Side-chain substitutions in a minibinder against a Bacillales DUF4209 domain-containing protein

Target sequence: MSAKNKPFVELGIKKFFDGDYVSSIHILVPQFESTLRRMFAAAGYATTSIKKSTAQHEETFNEFLNRDDIKEALGERIHKLIQMVMVDQMGINLRNKVAHGLIAFEQCTKGLNLLVIYLFLS

Starting binder sequence: NDPDGPGSPNGRIRRKLLAFLKDIQPDIDKKYQEAKAAGPSSDDSAARLDLLRRARVETAKAIAALE

Predicted starting complex, target first:
Amino acid sequence: MSAKNKPFVELGIKKFFDGDYVSSIHILVPQFESTLRRMFAAAGYATTSIKKSTAQHEETFNEFLNRDDIKEALGERIHKLIQMVMVDQMGINLRNKVAHGLIAFEQCTKGLNLLVIYLFLS
Amino acid sequence: NDPDGPGSPNGRIRRKLLAFLKDIQPDIDKKYQEAKAAGPSSDDSAARLDLLRRARVETAKAIAALE
Repeated sequence: MSAKNKPFVELGIKKFFDGDYVSSIHILVPQFESTLRRMFAAAGYATTSIKKSTAQHEETFNEFLNRDDIKEALGERIHKLIQMVMVDQMGINLRNKVAHGLIAFEQCTKGLNLLVIYLFLS
Repeated sequence: NDPDGPGSPNGRIRRKLLAFLKDIQPDIDKKYQEAKAAGPSSDDSAARLDLLRRARVETAKAIAALE
């Protein structure tokens, strides 16, 4: 895990075990996306900086996950889980809800945080 | 309208959450046993082992609470 993500991820985990599930989910969800993108960038996959220089657009997390090379690298099980938890409109759609401030206070639960923590562990 | 009913958005999310937690529970157990058997060899591996140990307990509790 990148040194830039590590302090934030550690704080999010600390908040989780303190029972502050609202703080934990809002830290861990953006950090998962950042950690995953940096992991693939370090492995030599194309980065958002290339796309910014050519089109002045960031690749959305959904677009990133839908690349064939990313799907193949993650494997079917883990890719499906990330998709269903983070970006699928018919699933939990957690990344988009957190990014847009649409997650309800009562939806910030222990169980939801555990799914995100598992994704970090996988 | 019942916001927690089976057909509501909250009820649908609750059922999906329960299903996902049940799906990951065996893999958390497996990862914990593997990390425990390997033993901590660095600060990072010790932190991972501790997280797996505590996450395993909390996952069981979360499943019980949702059922």

The site on this DUF4209 protein is mostly helical and hydrophobic. The binder's first helix lies against target Leu81, Met84, Ile92, Gly111, Leu115 and Tyr118, and its second against target Ile13, Phe16, Phe17, Leu114, Ile117 and Leu121. All structures and binding changes described here are computational predictions, not experimental observations.

The first mutant changes binder Arg54 to Trp, Glu58 to Tyr and Thr59 to Tyr. Arg54 rests on target Phe17, Glu58 contacts target Phe16 and Leu114 and forms a salt bridge with Lys110, and Thr59 grazes target Leu114. The mutant ranks far lower than the start. No reliable binding mode emerges; crowding and the removal of a charge pair are both possible causes.

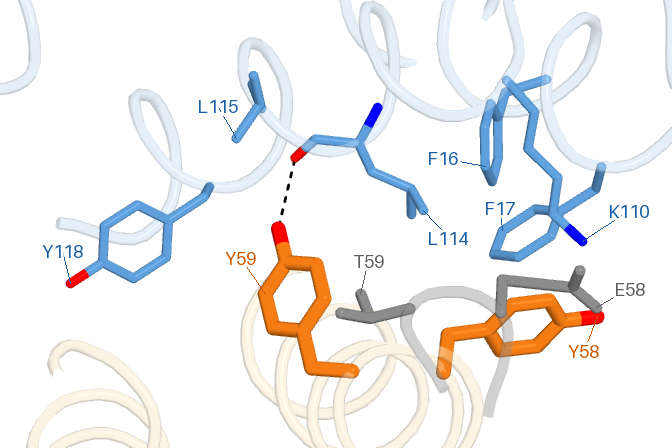
Glu58 to Tyr and Thr59 to Tyr near target Phe16, Lys110 and Leu114, with old side chains gray, new ones orange and target residues blue. Dashes in these pictures mark polar contacts in a single prediction; the text goes by what most predictions agree on, which may be fewer bonds.

Binder Ile28, which lies against target Tyr118, is changed to Met. This mutant outperforms the start in silico and becomes the best design so far. Met keeps the Tyr118 contact, while binder Ile24 loses touch with target Leu115. The contacts do not explain the gain, although a flexible, unbranched chain may fit the ring better.

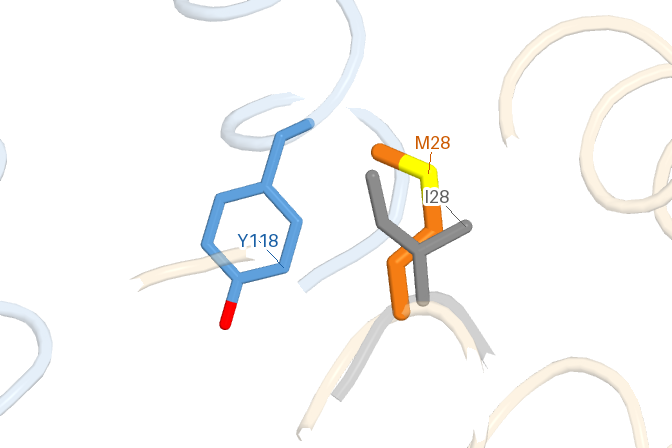
Ile28 to Met beside target Tyr118.

Binder Arg48 to Asp is paired with Arg54 to Ile. Arg48 hydrogen-bonds to the backbone of target Leu121, and Arg54 covers target Phe17. The mutant ranks far below the best design so far, and its placement is uncertain. Neither replacement has arginine's reach or hydrogen-bond donors, which may matter at either position.

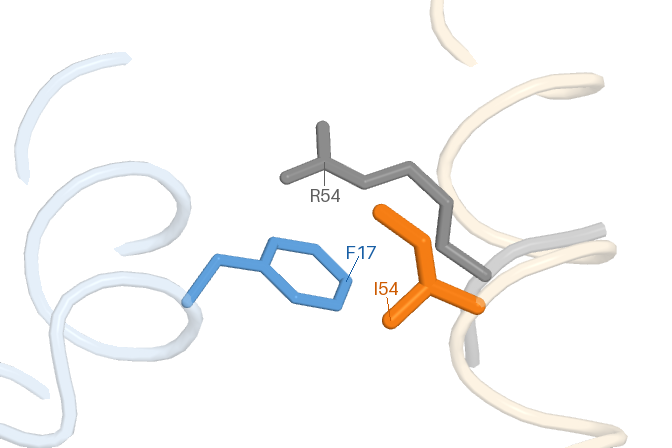
Arg54 to Ile near target Phe17, overlaid on the earlier design's pose.

Binder Ile24 and Met28, both in contact with target Tyr118, are each changed to Leu. The mutant underperforms by a wide margin in silico and yields no dependable complex. Both positions remain hydrophobic, so side-chain shape may matter around this tyrosine.

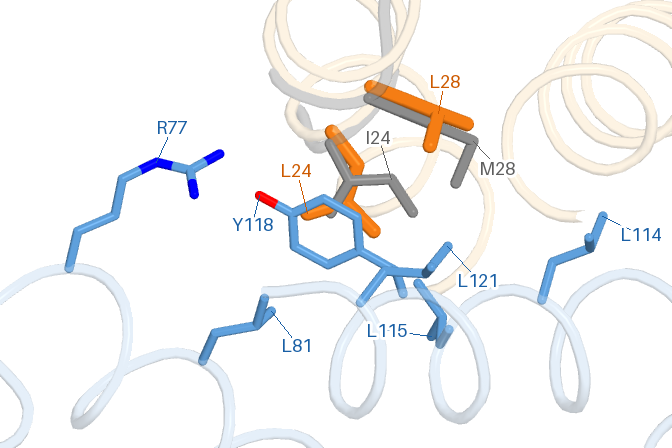
Ile24 to Leu and Met28 to Leu near target Leu115 and Tyr118.

Another mutant combines binder Leu51 to Met with Arg54 to Tyr. Leu51 sits among target Ile13, Phe17, Ile117 and Leu121, with Arg54 also on Phe17. The ranking drops sharply, and the binder cannot be placed with confidence. A poorer fit in this hydrophobic patch is plausible, but either substitution could be responsible.

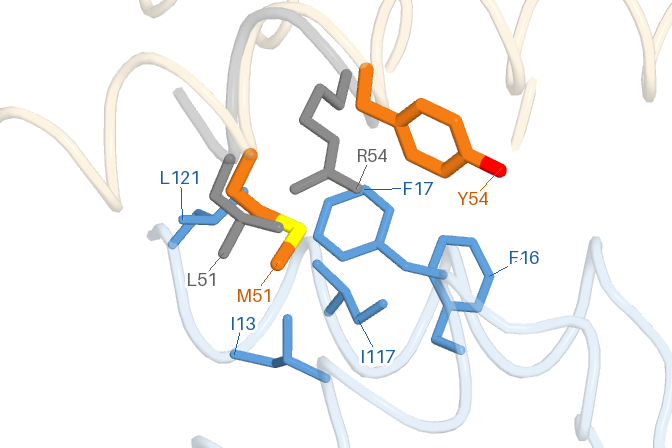
Leu51 to Met and Arg54 to Tyr near target Ile13, Phe17, Ile117 and Leu121.

Binder Lys31, which touches target Ser122, is changed to Asn. The modelled interaction gets much weaker, and no trustworthy pose remains. One peripheral contact hardly explains so large an effect; the low helix propensity of Asn may contribute.

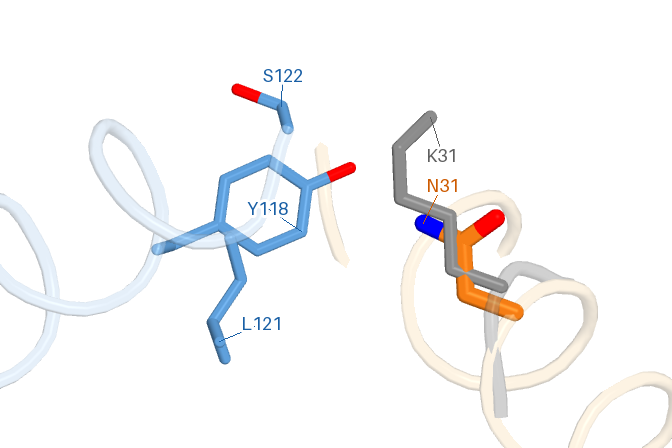
Lys31 to Asn near target Tyr118, Leu121 and Ser122.

Binder Leu17 to His, Leu51 to Trp and Arg54 to Ile are made together. Leu17 lies on target Gly111 and Leu115, while Leu51 and Arg54 meet the patch around target Phe17. This mutant ranks far lower, with its docking unresolved. A polar ring on one helix and a bulky ring on the other could each disrupt close packing.

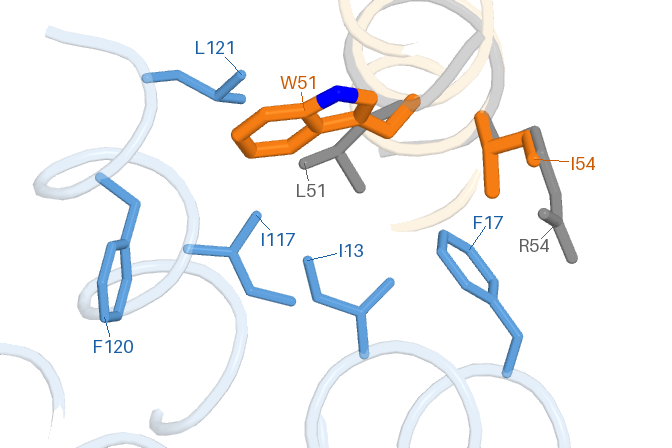
Leu51 to Trp and Arg54 to Ile near target Ile13, Phe17 and Leu121, overlaid on the earlier design's pose.

The next mutant changes binder Ile13 to Tyr, Met28 back to Ile and Lys30 to Arg. Ile13 only brushes target Gln107, Met28 contacts target Tyr118, and Lys30 has no lasting partner. It ranks higher and, with all three substitutions, becomes the best design so far. Tyr13 lies against target Gln107 and hydrogen-bonds to its backbone, Ile28 stays on Tyr118, and Arg30 remains unengaged. Binder Ile24 regains target Leu115, while binder Lys31 leaves target Ser122. The added reach and hydroxyl of Tyr13 offer a likely explanation, though no mutant tests it alone.

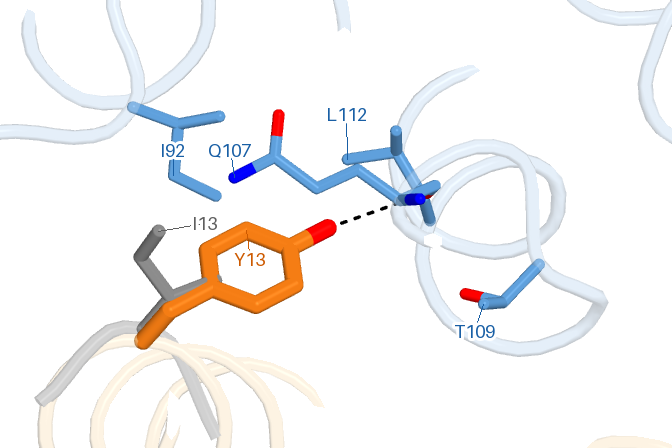
Ile13 to Tyr near target Ile92, Gln107, Thr109 and Leu112.

Binder Asp23 to Leu, Arg48 to Leu and Arg54 to Lys are combined. Asp23 forms a salt bridge with target Arg77, Arg48 bonds to the target Leu121 backbone, and Arg54 contacts target Phe17. The mutant underperforms heavily in silico. Lys54 still reaches Phe17, but both leucines barely meet the target. The binder's second helix also loses the bridge from Asp44 to target Lys6 and the contacts of Leu52 with target Leu121 and Glu58 with target Phe16, suggesting that it loosens.

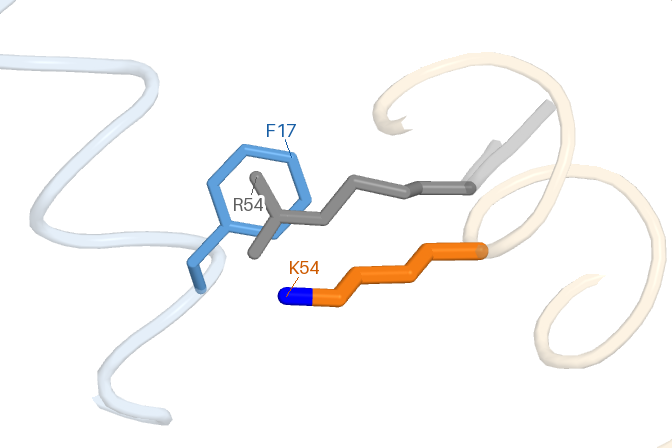
Arg54 to Lys beside target Phe17.

Binder Phe20 to Glu accompanies Ile28 to Trp. Phe20 nestles among target Leu81, Met84, Ile92 and Leu115, and Ile28 touches target Tyr118. The modelled interaction becomes far weaker. Glu20 keeps these neighbors except Ile92, while Trp28 spreads across target Ile117, Tyr118 and Leu121. Binder Tyr13 shifts from target Gln107 to Ile92, and binder Lys16 loses its hydrogen bond to target Met90. A charge in a hydrophobic pocket is probably costly, but the bulk of Trp may also displace the helix.

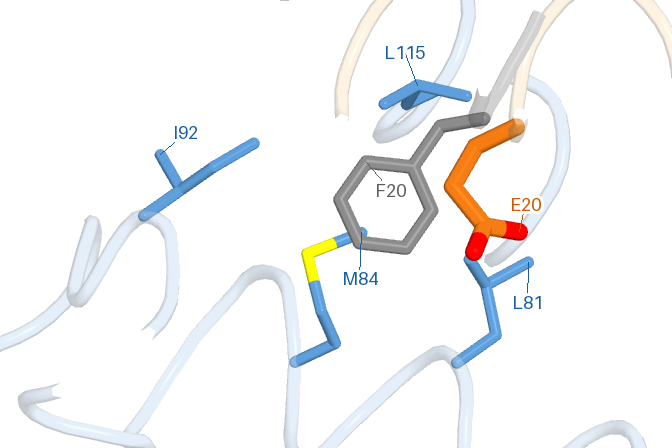
Phe20 to Glu among target Leu81, Met84, Ile92 and Leu115.

Binder Lys16, which hydrogen-bonds to the backbone of target Met90, is changed to Tyr. The mutant ranks lower. Tyr16 only skims Met90, suggesting that a flexible amine reaches this loop's backbone more easily than a rigid ring.

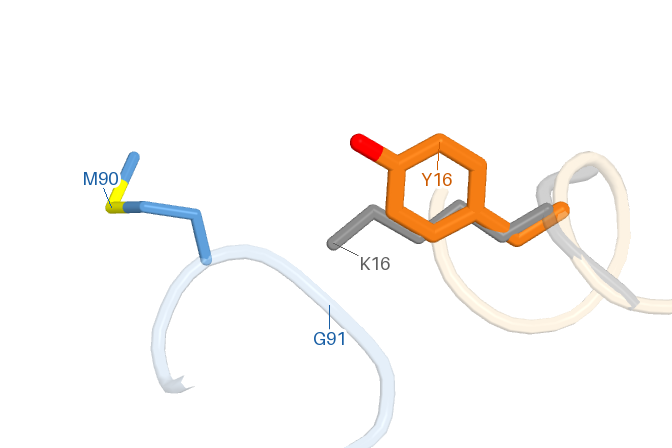
Lys16 to Tyr near target Met90 and Gly91.

Binder Ile28 to Met returns, now with Ala62 to Ser. Ile28 contacts target Tyr118, and Ala62 lies at the fringe of target Lys110, Gly111 and Leu114. The mutant outperforms the best design so far in silico and replaces it, carrying both substitutions forward. Met28 stays on Tyr118, Ser62 remains marginal, and binder Lys31 recovers target Ser122. Met28 is the likelier contributor because it helped alone earlier, but the two are not separated here.

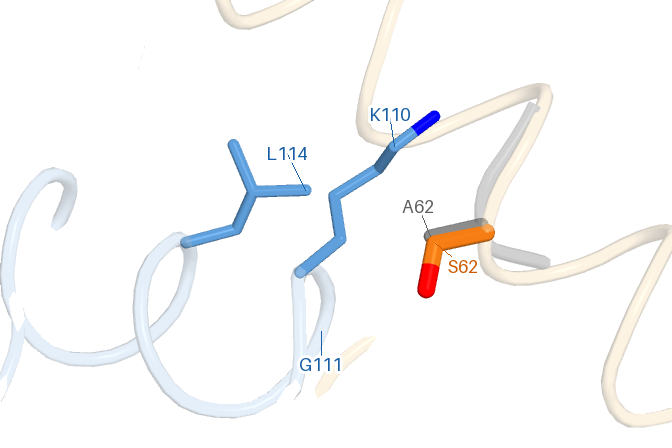
Ala62 to Ser near target Lys110, Gly111 and Leu114.

Binder Asp23, the salt-bridge partner of target Arg77, is changed to Lys. The ranking is essentially unchanged, and Asp23 is retained. Lys23 makes no persistent contact, so the bridge appears to add little, perhaps because water competes for both charges.

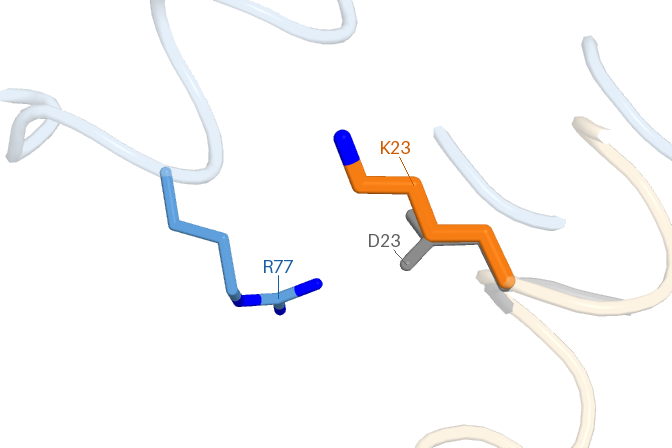
Asp23 to Lys near target Arg77.

Binder Leu17 to Trp is tested with Leu52 to Glu. Leu17 contacts target Gly111 and Leu115, and Leu52 contacts target Leu121. The mutant ranks much lower and has no credible bound arrangement. Trp may be too large for the space over Gly111, and Glu may suit Leu121 poorly.

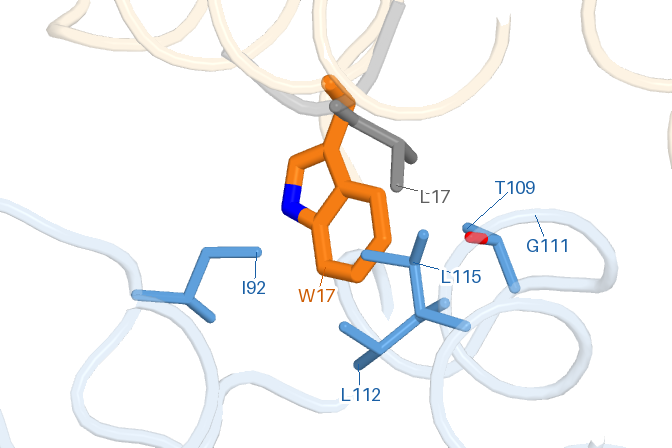
Leu17 to Trp near target Gly111, Leu112 and Leu115, overlaid on the earlier design's pose.

Binder Glu58 is changed to Arg. The glutamate lies against target Phe16, Lys110 and Leu114 and pairs with the lysine's charge. The modelled interaction gets weaker. Arg58 touches target Phe17 and Leu114 but loses Phe16 and Lys110, consistent with repulsion replacing a useful salt bridge.

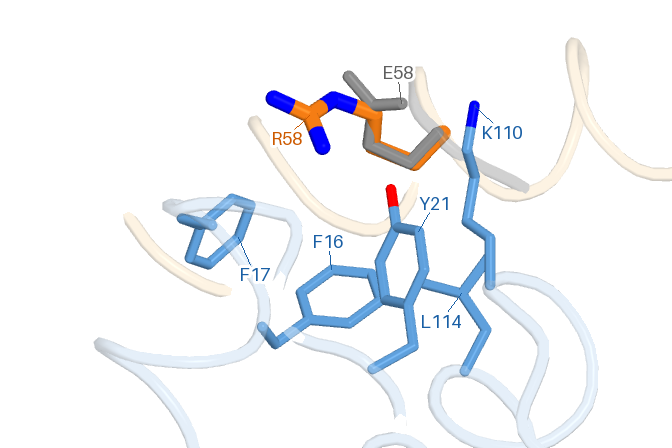
Glu58 to Arg near target Phe16, Phe17, Lys110 and Leu114.

Binder Leu17, seated on target Gly111 and Leu115, is changed to Lys. This mutant underperforms in silico. Lys17 hydrogen-bonds to target Thr109 and contacts Gly111 and Leu112, but gives up Leu115, and binder Lys16 loses a bond to the target Gly91 backbone. The new polar contact apparently does not repay these losses.

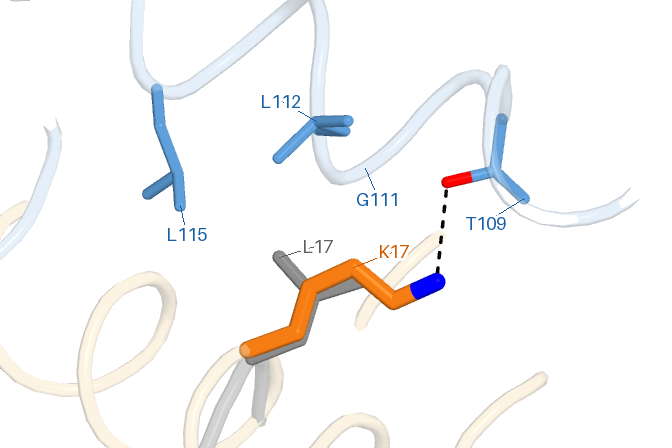
Leu17 to Lys near target Thr109, Gly111, Leu112 and Leu115.

The best design overall carries Ile13 to Tyr, Ile28 to Met, Lys30 to Arg and Ala62 to Ser. It ranks far higher than the start, and its interface is predicted with confidence.

Final binder sequence: NDPDGPGSPNGRYRRKLLAFLKDIQPDMDRKYQEAKAAGPSSDDSAARLDLLRRARVETAKSIAALE

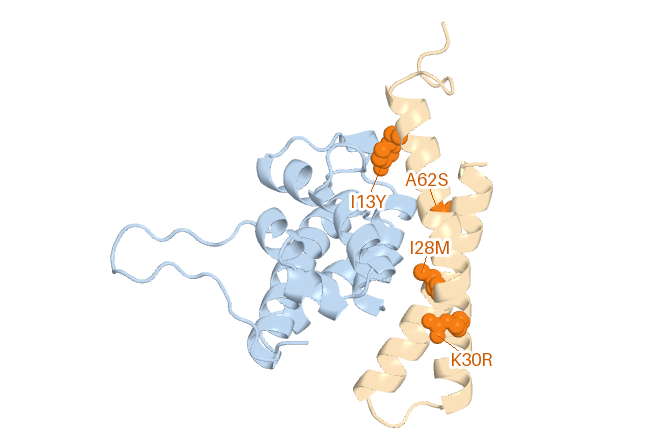
The final complex, with the target pale blue, the binder pale orange and side chains that differ from the start as orange spheres.

The predictions favor a closely fitted hydrophobic core. On the binder's first helix, this means Leu17 and Leu21 over target Gly111 and Leu115, Phe20 in the pocket around target Leu81 and Met84, and Ile24 and Met28 against target Tyr118, which also hydrogen-bonds to binder Asp27. On the second, Leu51 and Leu52 cover the patch around target Leu121. Among these, only positions 17 and 28 are tested alone.

At the rim, the predictions favor binder Lys16 and probably Tyr13 bonding to the target backbone, an acid at 58 opposite target Lys110, and Lys over Asn at 31, whereas position 23 tolerates charge reversal. Binder Arg48 and Arg54 are worth keeping, since every mutant replacing either ranks far lower, though always alongside other substitutions. The predictions argue against a positive charge at 58, charges in the hydrophobic core and, less certainly, large rings in place of its leucines.